Biochemist: A cysteine, flanked by leucine and lysine, sits on a strand at the site on our target, a bacteriocin-protection protein from Bacteroidota.

The target sequence is: METKDGKQAIYAKTRKDWRTWLSQNSQTEKSVWLILYHKKSDVQSVNLVEATEEALCFGWIDSLCKKRDAESYYLTFSHRNPKTSKWSKPNRERAERMIKENLMTEFGQKLIDIAKATGKWEPTDTEK

The starting 64-residue minibinder is: VSDYDYERELRFGGRVFRYYFDDGLAKIVDAQEFAEFFDKLTEDEQEIVDDYFDEQEELYRRSQ

Co-folded model of the target and the binder:
């Protein structure tokens, strides 16, 4: 099992593999590094768009990248903290699309509902 | 009162990326845009960015 800075790092060849990991682990694990291979690499992996979409469906958010090697990098994913995590416009739009496509799970929907109930879903007029 | 951290900026390679701290870790406001940028960096440039965030996270944790 690969680790990075004491945290598990995982590889997912496809979108389905990543969703399976999230379904089994997203509500018990706090964070993971996902290994993403560059578009130019011969190694196939779930891509950035797919990975972000699936994570959101389970109440997770992507953030920091870290160097891995010439063909790949790490992208951190962690459970969204409803008190402190921000809902960007791209993530709000992504969430609405996942709901419309029936990909959103109860776990992701719960965090959306909390954000709406606590006034953290809608932007201020000066969203940057 | 909110635990909502204020936004900071990384200025690198002619780009500006906003981030904040959440649970002691840096979170990029537009993480997909940052990842696309990061993917295009050389390994040496990626190391510089890695070192920047490692230092910022350490400074944040020491200030808590």
């Amino acid at each position: 099992m690969e680790t990075k800075d004491g945290k598990q790092a995982i590889y997912a060849k496809t979108r389905k593999d990543w969703r399976t990991w999230l379904s089994q682990n997203s509500q018990t694990e706090k964070s993971v590094w996902l290994i993403l291979y560059h578009k130019k690499s011969d190694v196939q992996s779930v891509n950035l768009v797919e990975a972000t979409e699936e994570a959101l469906c389970f109440g997770w958010i992507d953030s920091l990248c870290k160097k891995r090697d010439a063909e790949s990098y790490y992208l951190t994913f962690s459970h969204r903290n409803p008190k402190t995590s921000k809902w960007s416009k791209p993530n709000r739009e992504r969430a609405e699309r996942m709901i419309k496509e029936n990909l959103m799970t109860e776990f992701g929907q719960k965090l959306i509902d909390i954000a709406k109930a606590t006034g953290k879903w809608e932007p201020t007029d000066t969203e940057k | 009162v909110s635990d909502y951290d204020y936004e900071r900026e990384l200025r690198f390679g002619g780009r500006v990326f906003r981030y904040y701290f959440d649970d002691g870790l840096a979170k990029i406001v537009d993480a997909q845009e940052f990842a696309e940028f990061f993917d295009k960096l050389t390994e040496d440039e990626q190391e510089i960015v890695d070192d920047y965030f490692d230092e910022q996270e350490e400074l944040y944790r020491r200030s808590q």

Structural biologist: All structures here are computed, and every verdict on binding comes from prediction rather than measurement.

Biochemist: What happens with binder Asp22 to His, Ile28 to Thr and Asp50 to Glu?

Structural biologist: That scores far below the start. Originally, Asp22 hydrogen-bonds to target Thr84, Ile28 lies against target Leu64, and Asp50 hydrogen-bonds to target Lys66 and Lys67. The variant cannot be placed reliably, so its contacts are unknown.

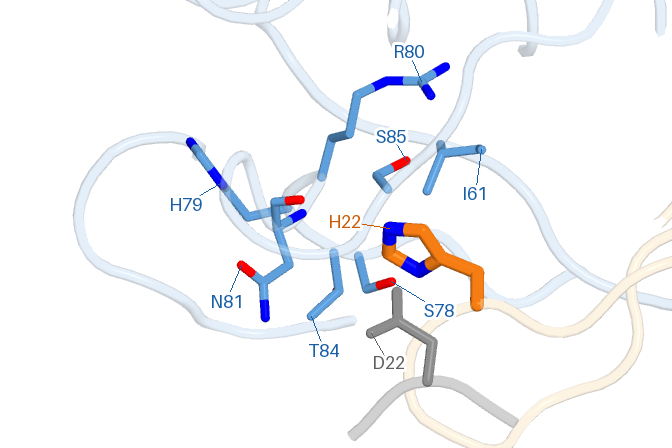
Asp22 to His near target Asn81 and Thr84, with the old side chain gray, the new orange and target residues blue. The close-ups each come from a single predicted structure, whose polar contacts are dashed; the text goes by what most predictions agree on, which may be fewer bonds.

Biochemist: Phe34 to Ile with Glu43 to Lys?

Structural biologist: The pair is predicted to be very harmful, leaving no dependable placement. Phe34 normally covers target Cys65, and Glu43 meets target Asp69 and Ala70. Either mutation could be responsible.

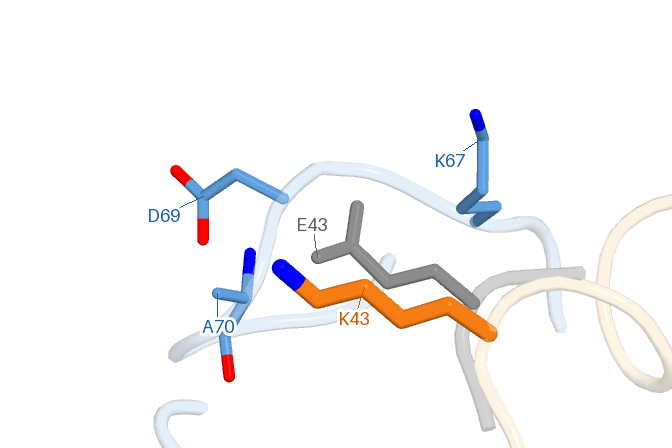
Glu43 to Lys, overlaid on the earlier pose, beside target Lys67, Asp69 and Ala70.

Biochemist: Glu7 to Tyr and Glu43 to Tyr?

Structural biologist: They are expected to hurt. Tyr7 still touches target Lys86 but loses the salt bridge, a plausible cost. Tyr43 rests against target Lys67 and Asp69.

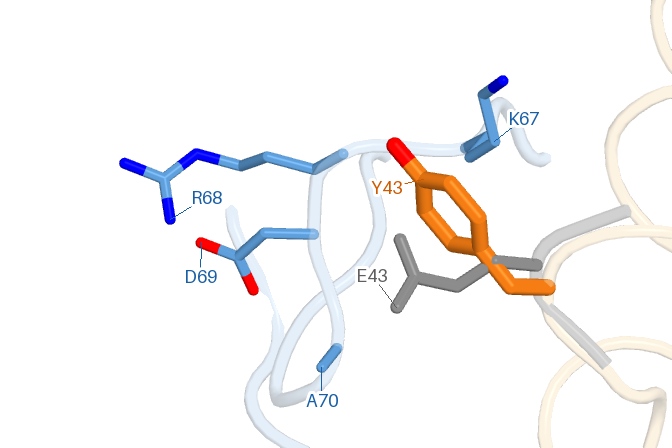
Glu43 to Tyr near target Lys67 and Asp69.

Biochemist: Arg18 to Glu, Phe38 to Asp and Glu47 to Tyr?

Structural biologist: This scores far below the start, with its docking uncertain. It removes the arginine touching target Lys128, the ring spanning target Cys65 to Lys67 and Tyr73, and the acid paired with target Lys67.

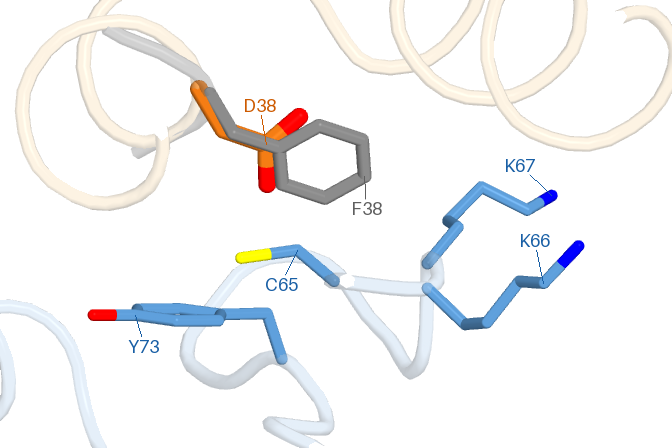
Phe38 to Asp, overlaid on the earlier pose, beside target Cys65 and Tyr73.

Biochemist: Ala31 to Ile and Gln32 to His?

Structural biologist: That scores above the start and becomes the running best, carrying both mutations forward. On the first helix, Ile31 reaches target Leu75, which alanine misses. His32 keeps glutamine's contacts with target Leu48 and Arg94, adding Val49 and a hydrogen bond to Thr52. Fuller packing probably helps, though the credit is shared.

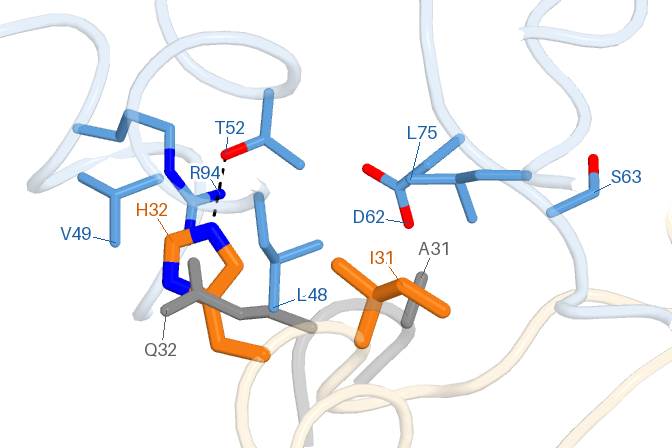
Ala31 to Ile and Gln32 to His among target Leu48, Thr52 and Leu75.

Biochemist: Tyr20 to Arg, Lys27 to Leu and Glu36 to Ile?

Structural biologist: These are expected to hurt badly, and no trustworthy complex emerges. Beforehand, strand residues Tyr20 and Lys27 graze target Lys86 and meet Ser63, respectively, while Glu36 lacks a steady partner. Those contacts hardly explain the drop.

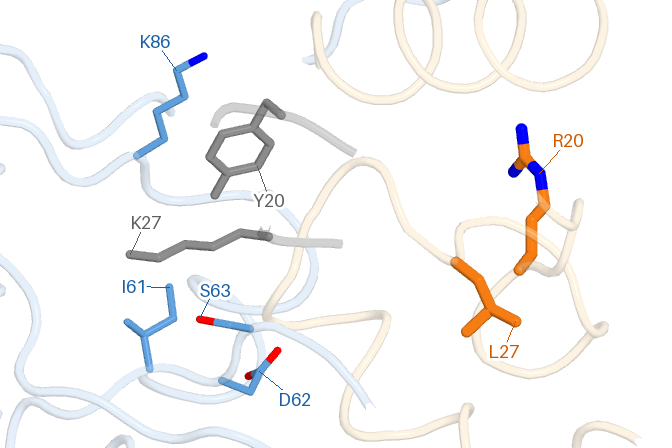
Lys27 to Leu and Tyr20 to Arg, overlaid on the earlier pose, near target Ser63 and Lys86.

Biochemist: Asp23 to His and Ala26 to Arg?

Structural biologist: The design scores far below the running best and has no reliable placement. Loop residue Asp23 otherwise hydrogen-bonds to target Asn81, and Ala26 sits against target Leu64, where arginine may be too bulky.

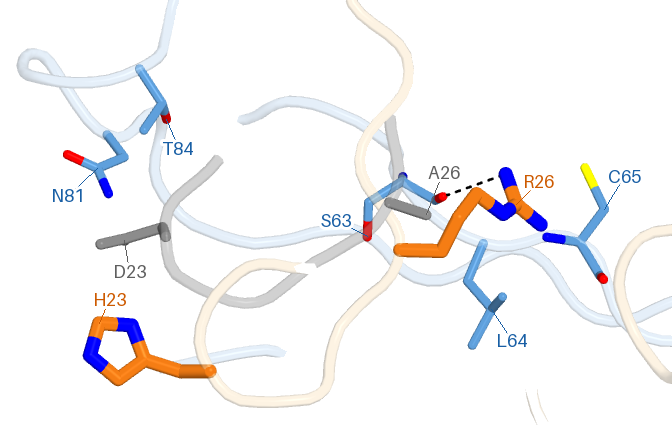
Ala26 to Arg and Asp23 to His near target Leu64 and Asn81.

Biochemist: Tyr4 to Gly, Tyr20 to Thr and Glu36 to Asp?

Structural biologist: They are predicted to be harmful. The tyrosines' faint contacts with target Thr126 and Lys86 vanish, and Asp36 only brushes target Lys39. Glycine might also loosen the binder's loop.

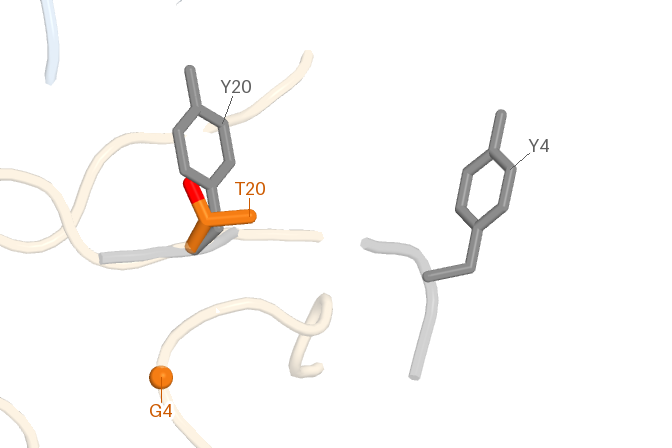
Tyr4 to Gly and Tyr20 to Thr, with the old binder overlaid on the new pose and no target residue close enough to draw.

Biochemist: Leu25 to Asp and Phe34 to Arg?

Structural biologist: Here the score falls far below the running best, with docking unresolved. Charge probably suits target Cys65 less than Phe34's ring does. Leu25 has no steady target contact, but aspartate could destabilize its strand.

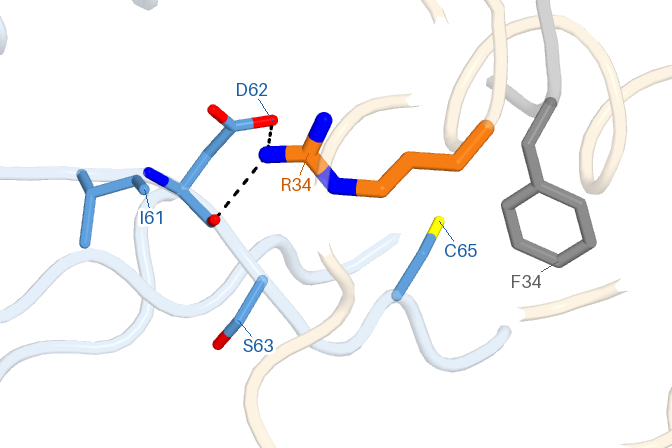
Phe34 to Arg near target Ser63 and Cys65.

Biochemist: Ile31 to Ser and Phe38 to Tyr?

Structural biologist: Together they are predicted to be harmless, scoring about level, so the running best stays. Ser31 trades contact with target Leu75 for hydrogen bonds to Asp62. Tyr38 retains aromatic packing and hydrogen-bonds to the backbone of target Lys67.

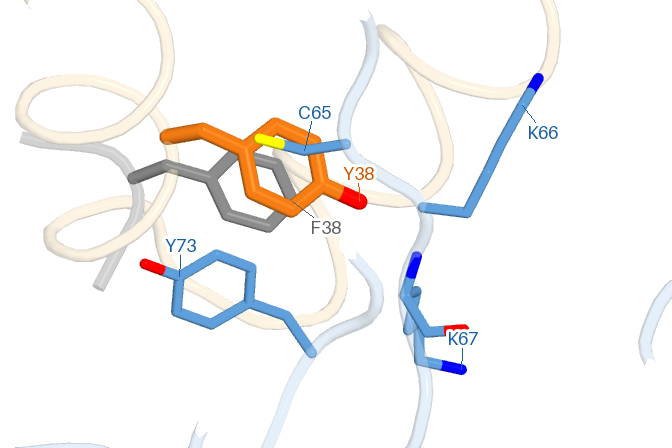
Phe38 to Tyr beside target Cys65, Lys67 and Tyr73.

Biochemist: Tyr4 to Phe and Phe38 to Arg?

Structural biologist: That is expected to hurt greatly. Phe4 meets target Thr124, but Arg38 merely skims target Cys65, Lys66 and Lys67, and binder Phe34 loses the cysteine. Those lysines may repel arginine.

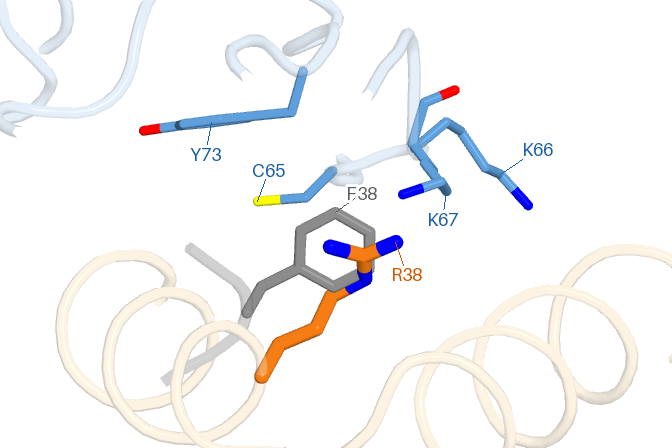
Phe38 to Arg beside target Cys65, Lys66 and Lys67.

Biochemist: Asp39 to Gln and Gln46 to Trp?

Structural biologist: It scores below the running best. Gln39 keeps target His38 and Tyr73, while Trp46 keeps target Lys67 and adds His38. However, binder Glu43 loses target Lys67 and Ala70, perhaps crowded by tryptophan.

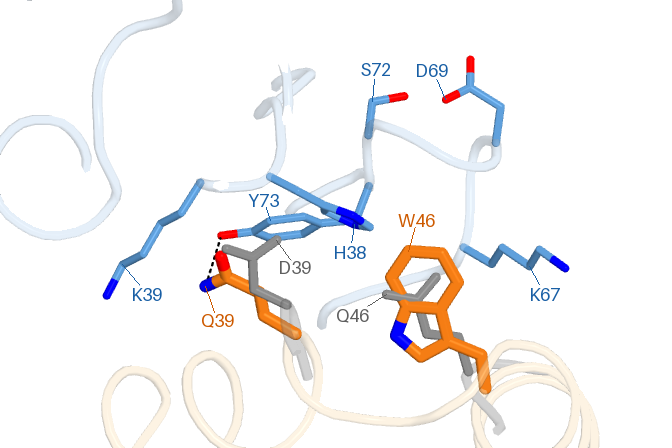
Asp39 to Gln and Gln46 to Trp near target His38, Lys67 and Tyr73.

Biochemist: Asp22 to Ala and Lys27 to Arg?

Structural biologist: The pair is predicted to be helpful and joins the running best. Where lysine simply touches target Ser63, arginine's branched tip hydrogen-bonds to Ser63 and Ser78, and the residue also meets target Ile61. Ala22 gives up the hydrogen bond to target Thr84, but binder Asp23 takes it over.

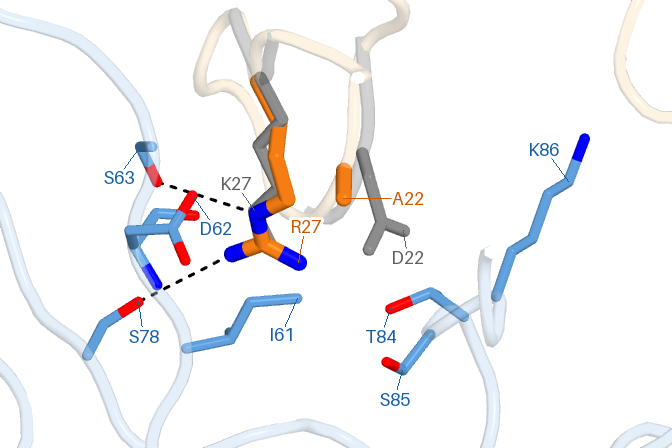
Lys27 to Arg and Asp22 to Ala near target Ser63, Ser78 and Thr84.

Biochemist: Asp3 to Glu, Tyr20 to Met and Arg27 to Lys?

Structural biologist: That scores far below the running best. Arginine's hydrogen bonds disappear, as does Tyr20's light touch on target Ile61 and Lys86; both losses may matter. Position 3 has no steady contact either way.

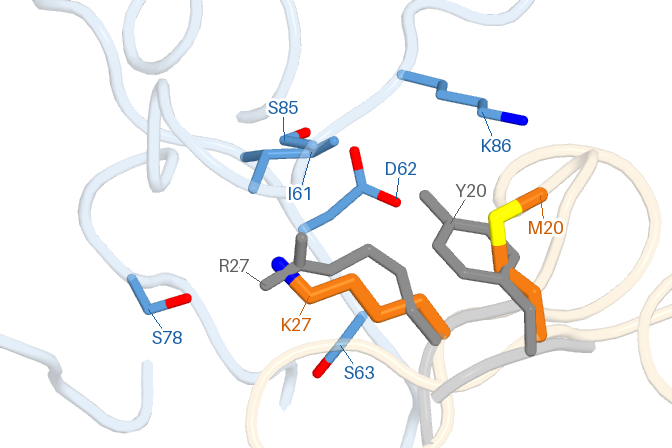
Arg27 to Lys and Tyr20 to Met near target Ser63, Ser78 and Lys86.

Biochemist: Phe34 to Ala, Glu47 to Trp and Asp50 to Phe?

Structural biologist: They are predicted to be very harmful. Ala34 loses target Cys65, and the binder shifts. Both new rings touch target Lys67, but Asp50's hydrogen bonds are gone, suggesting that bulk replaces acids poorly here.

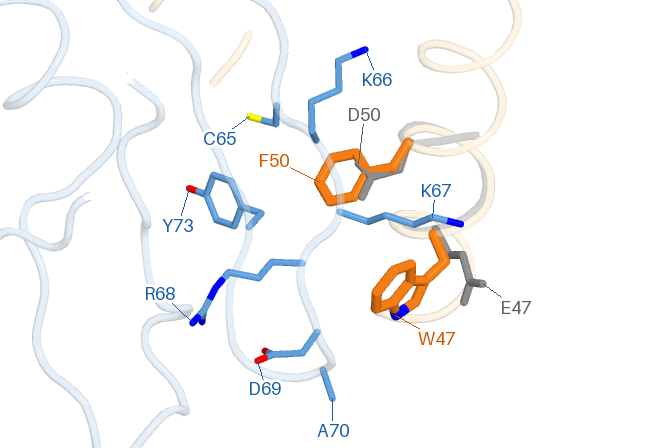
Asp50 to Phe and Glu47 to Trp near target Lys66 and Lys67, with the old binder overlaid on the new pose.

Biochemist: Ala35 to Ile, Asp39 to Ile and Glu47 to Asp?

Structural biologist: These are expected to help, giving a new running best. As the binder shifts, Ile35 adds target Cys65 and Leu75 to alanine's partners, Leu48 and Tyr73, apparently filling a hydrophobic patch. Ile39 loses a hydrogen bond to target His38 but lies against it and Tyr73. Asp47 forms a salt bridge with target Lys67, which glutamate only grazes in the preceding running best.

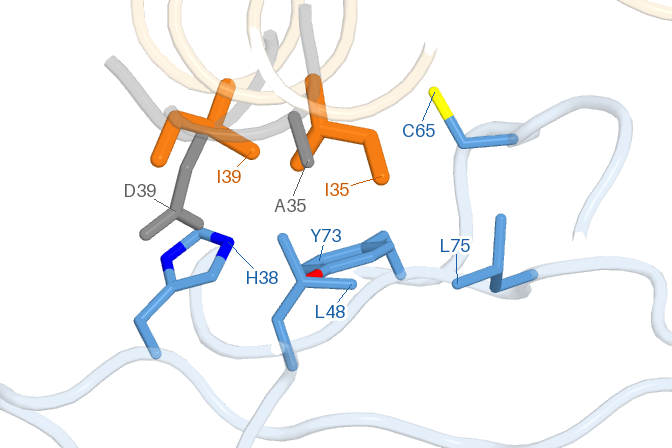
Ala35 to Ile and Asp39 to Ile among target His38, Leu48, Cys65, Tyr73 and Leu75.

Biochemist: Which design is best overall?

Structural biologist: That one, scoring far above the start with a confidently predicted interface: VSDYDYERELRFGGRVFRYYFADGLARIVDIHEFIEFFIKLTEDEQDIVDDYFDEQEELYRRSQ

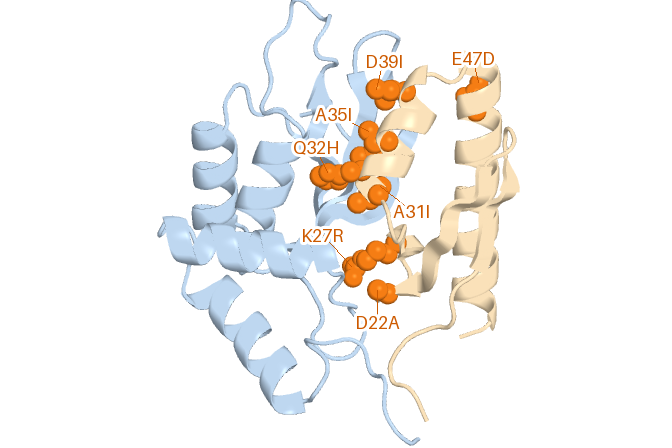
The final complex, target pale blue and binder pale orange, with side chains differing from the start as orange spheres.

Biochemist: What does this target want?

Structural biologist: The predictions favor a largely hydrophobic first helix: isoleucines at 31, 35 and 39 over target Leu75, Leu48 and Tyr73, and aromatic rings at 34 and 38 over target Cys65. Ser31 with Tyr38 is tolerated. Around these, they favor hydrogen bonds from binder His32 to target Thr52, Arg27 to the target's serines, Asp23 to target Asn81, and Tyr20 and Ile28 to the target's backbone. Acids at 7, 43, 47, 50 and 54 complement the target's lysines.

They disfavor charge at 34 or 38, stripping the rings from 20 or 34, and swapping lysine-facing acids for aromatics. Because the mutations come in groups, each preference remains an inference.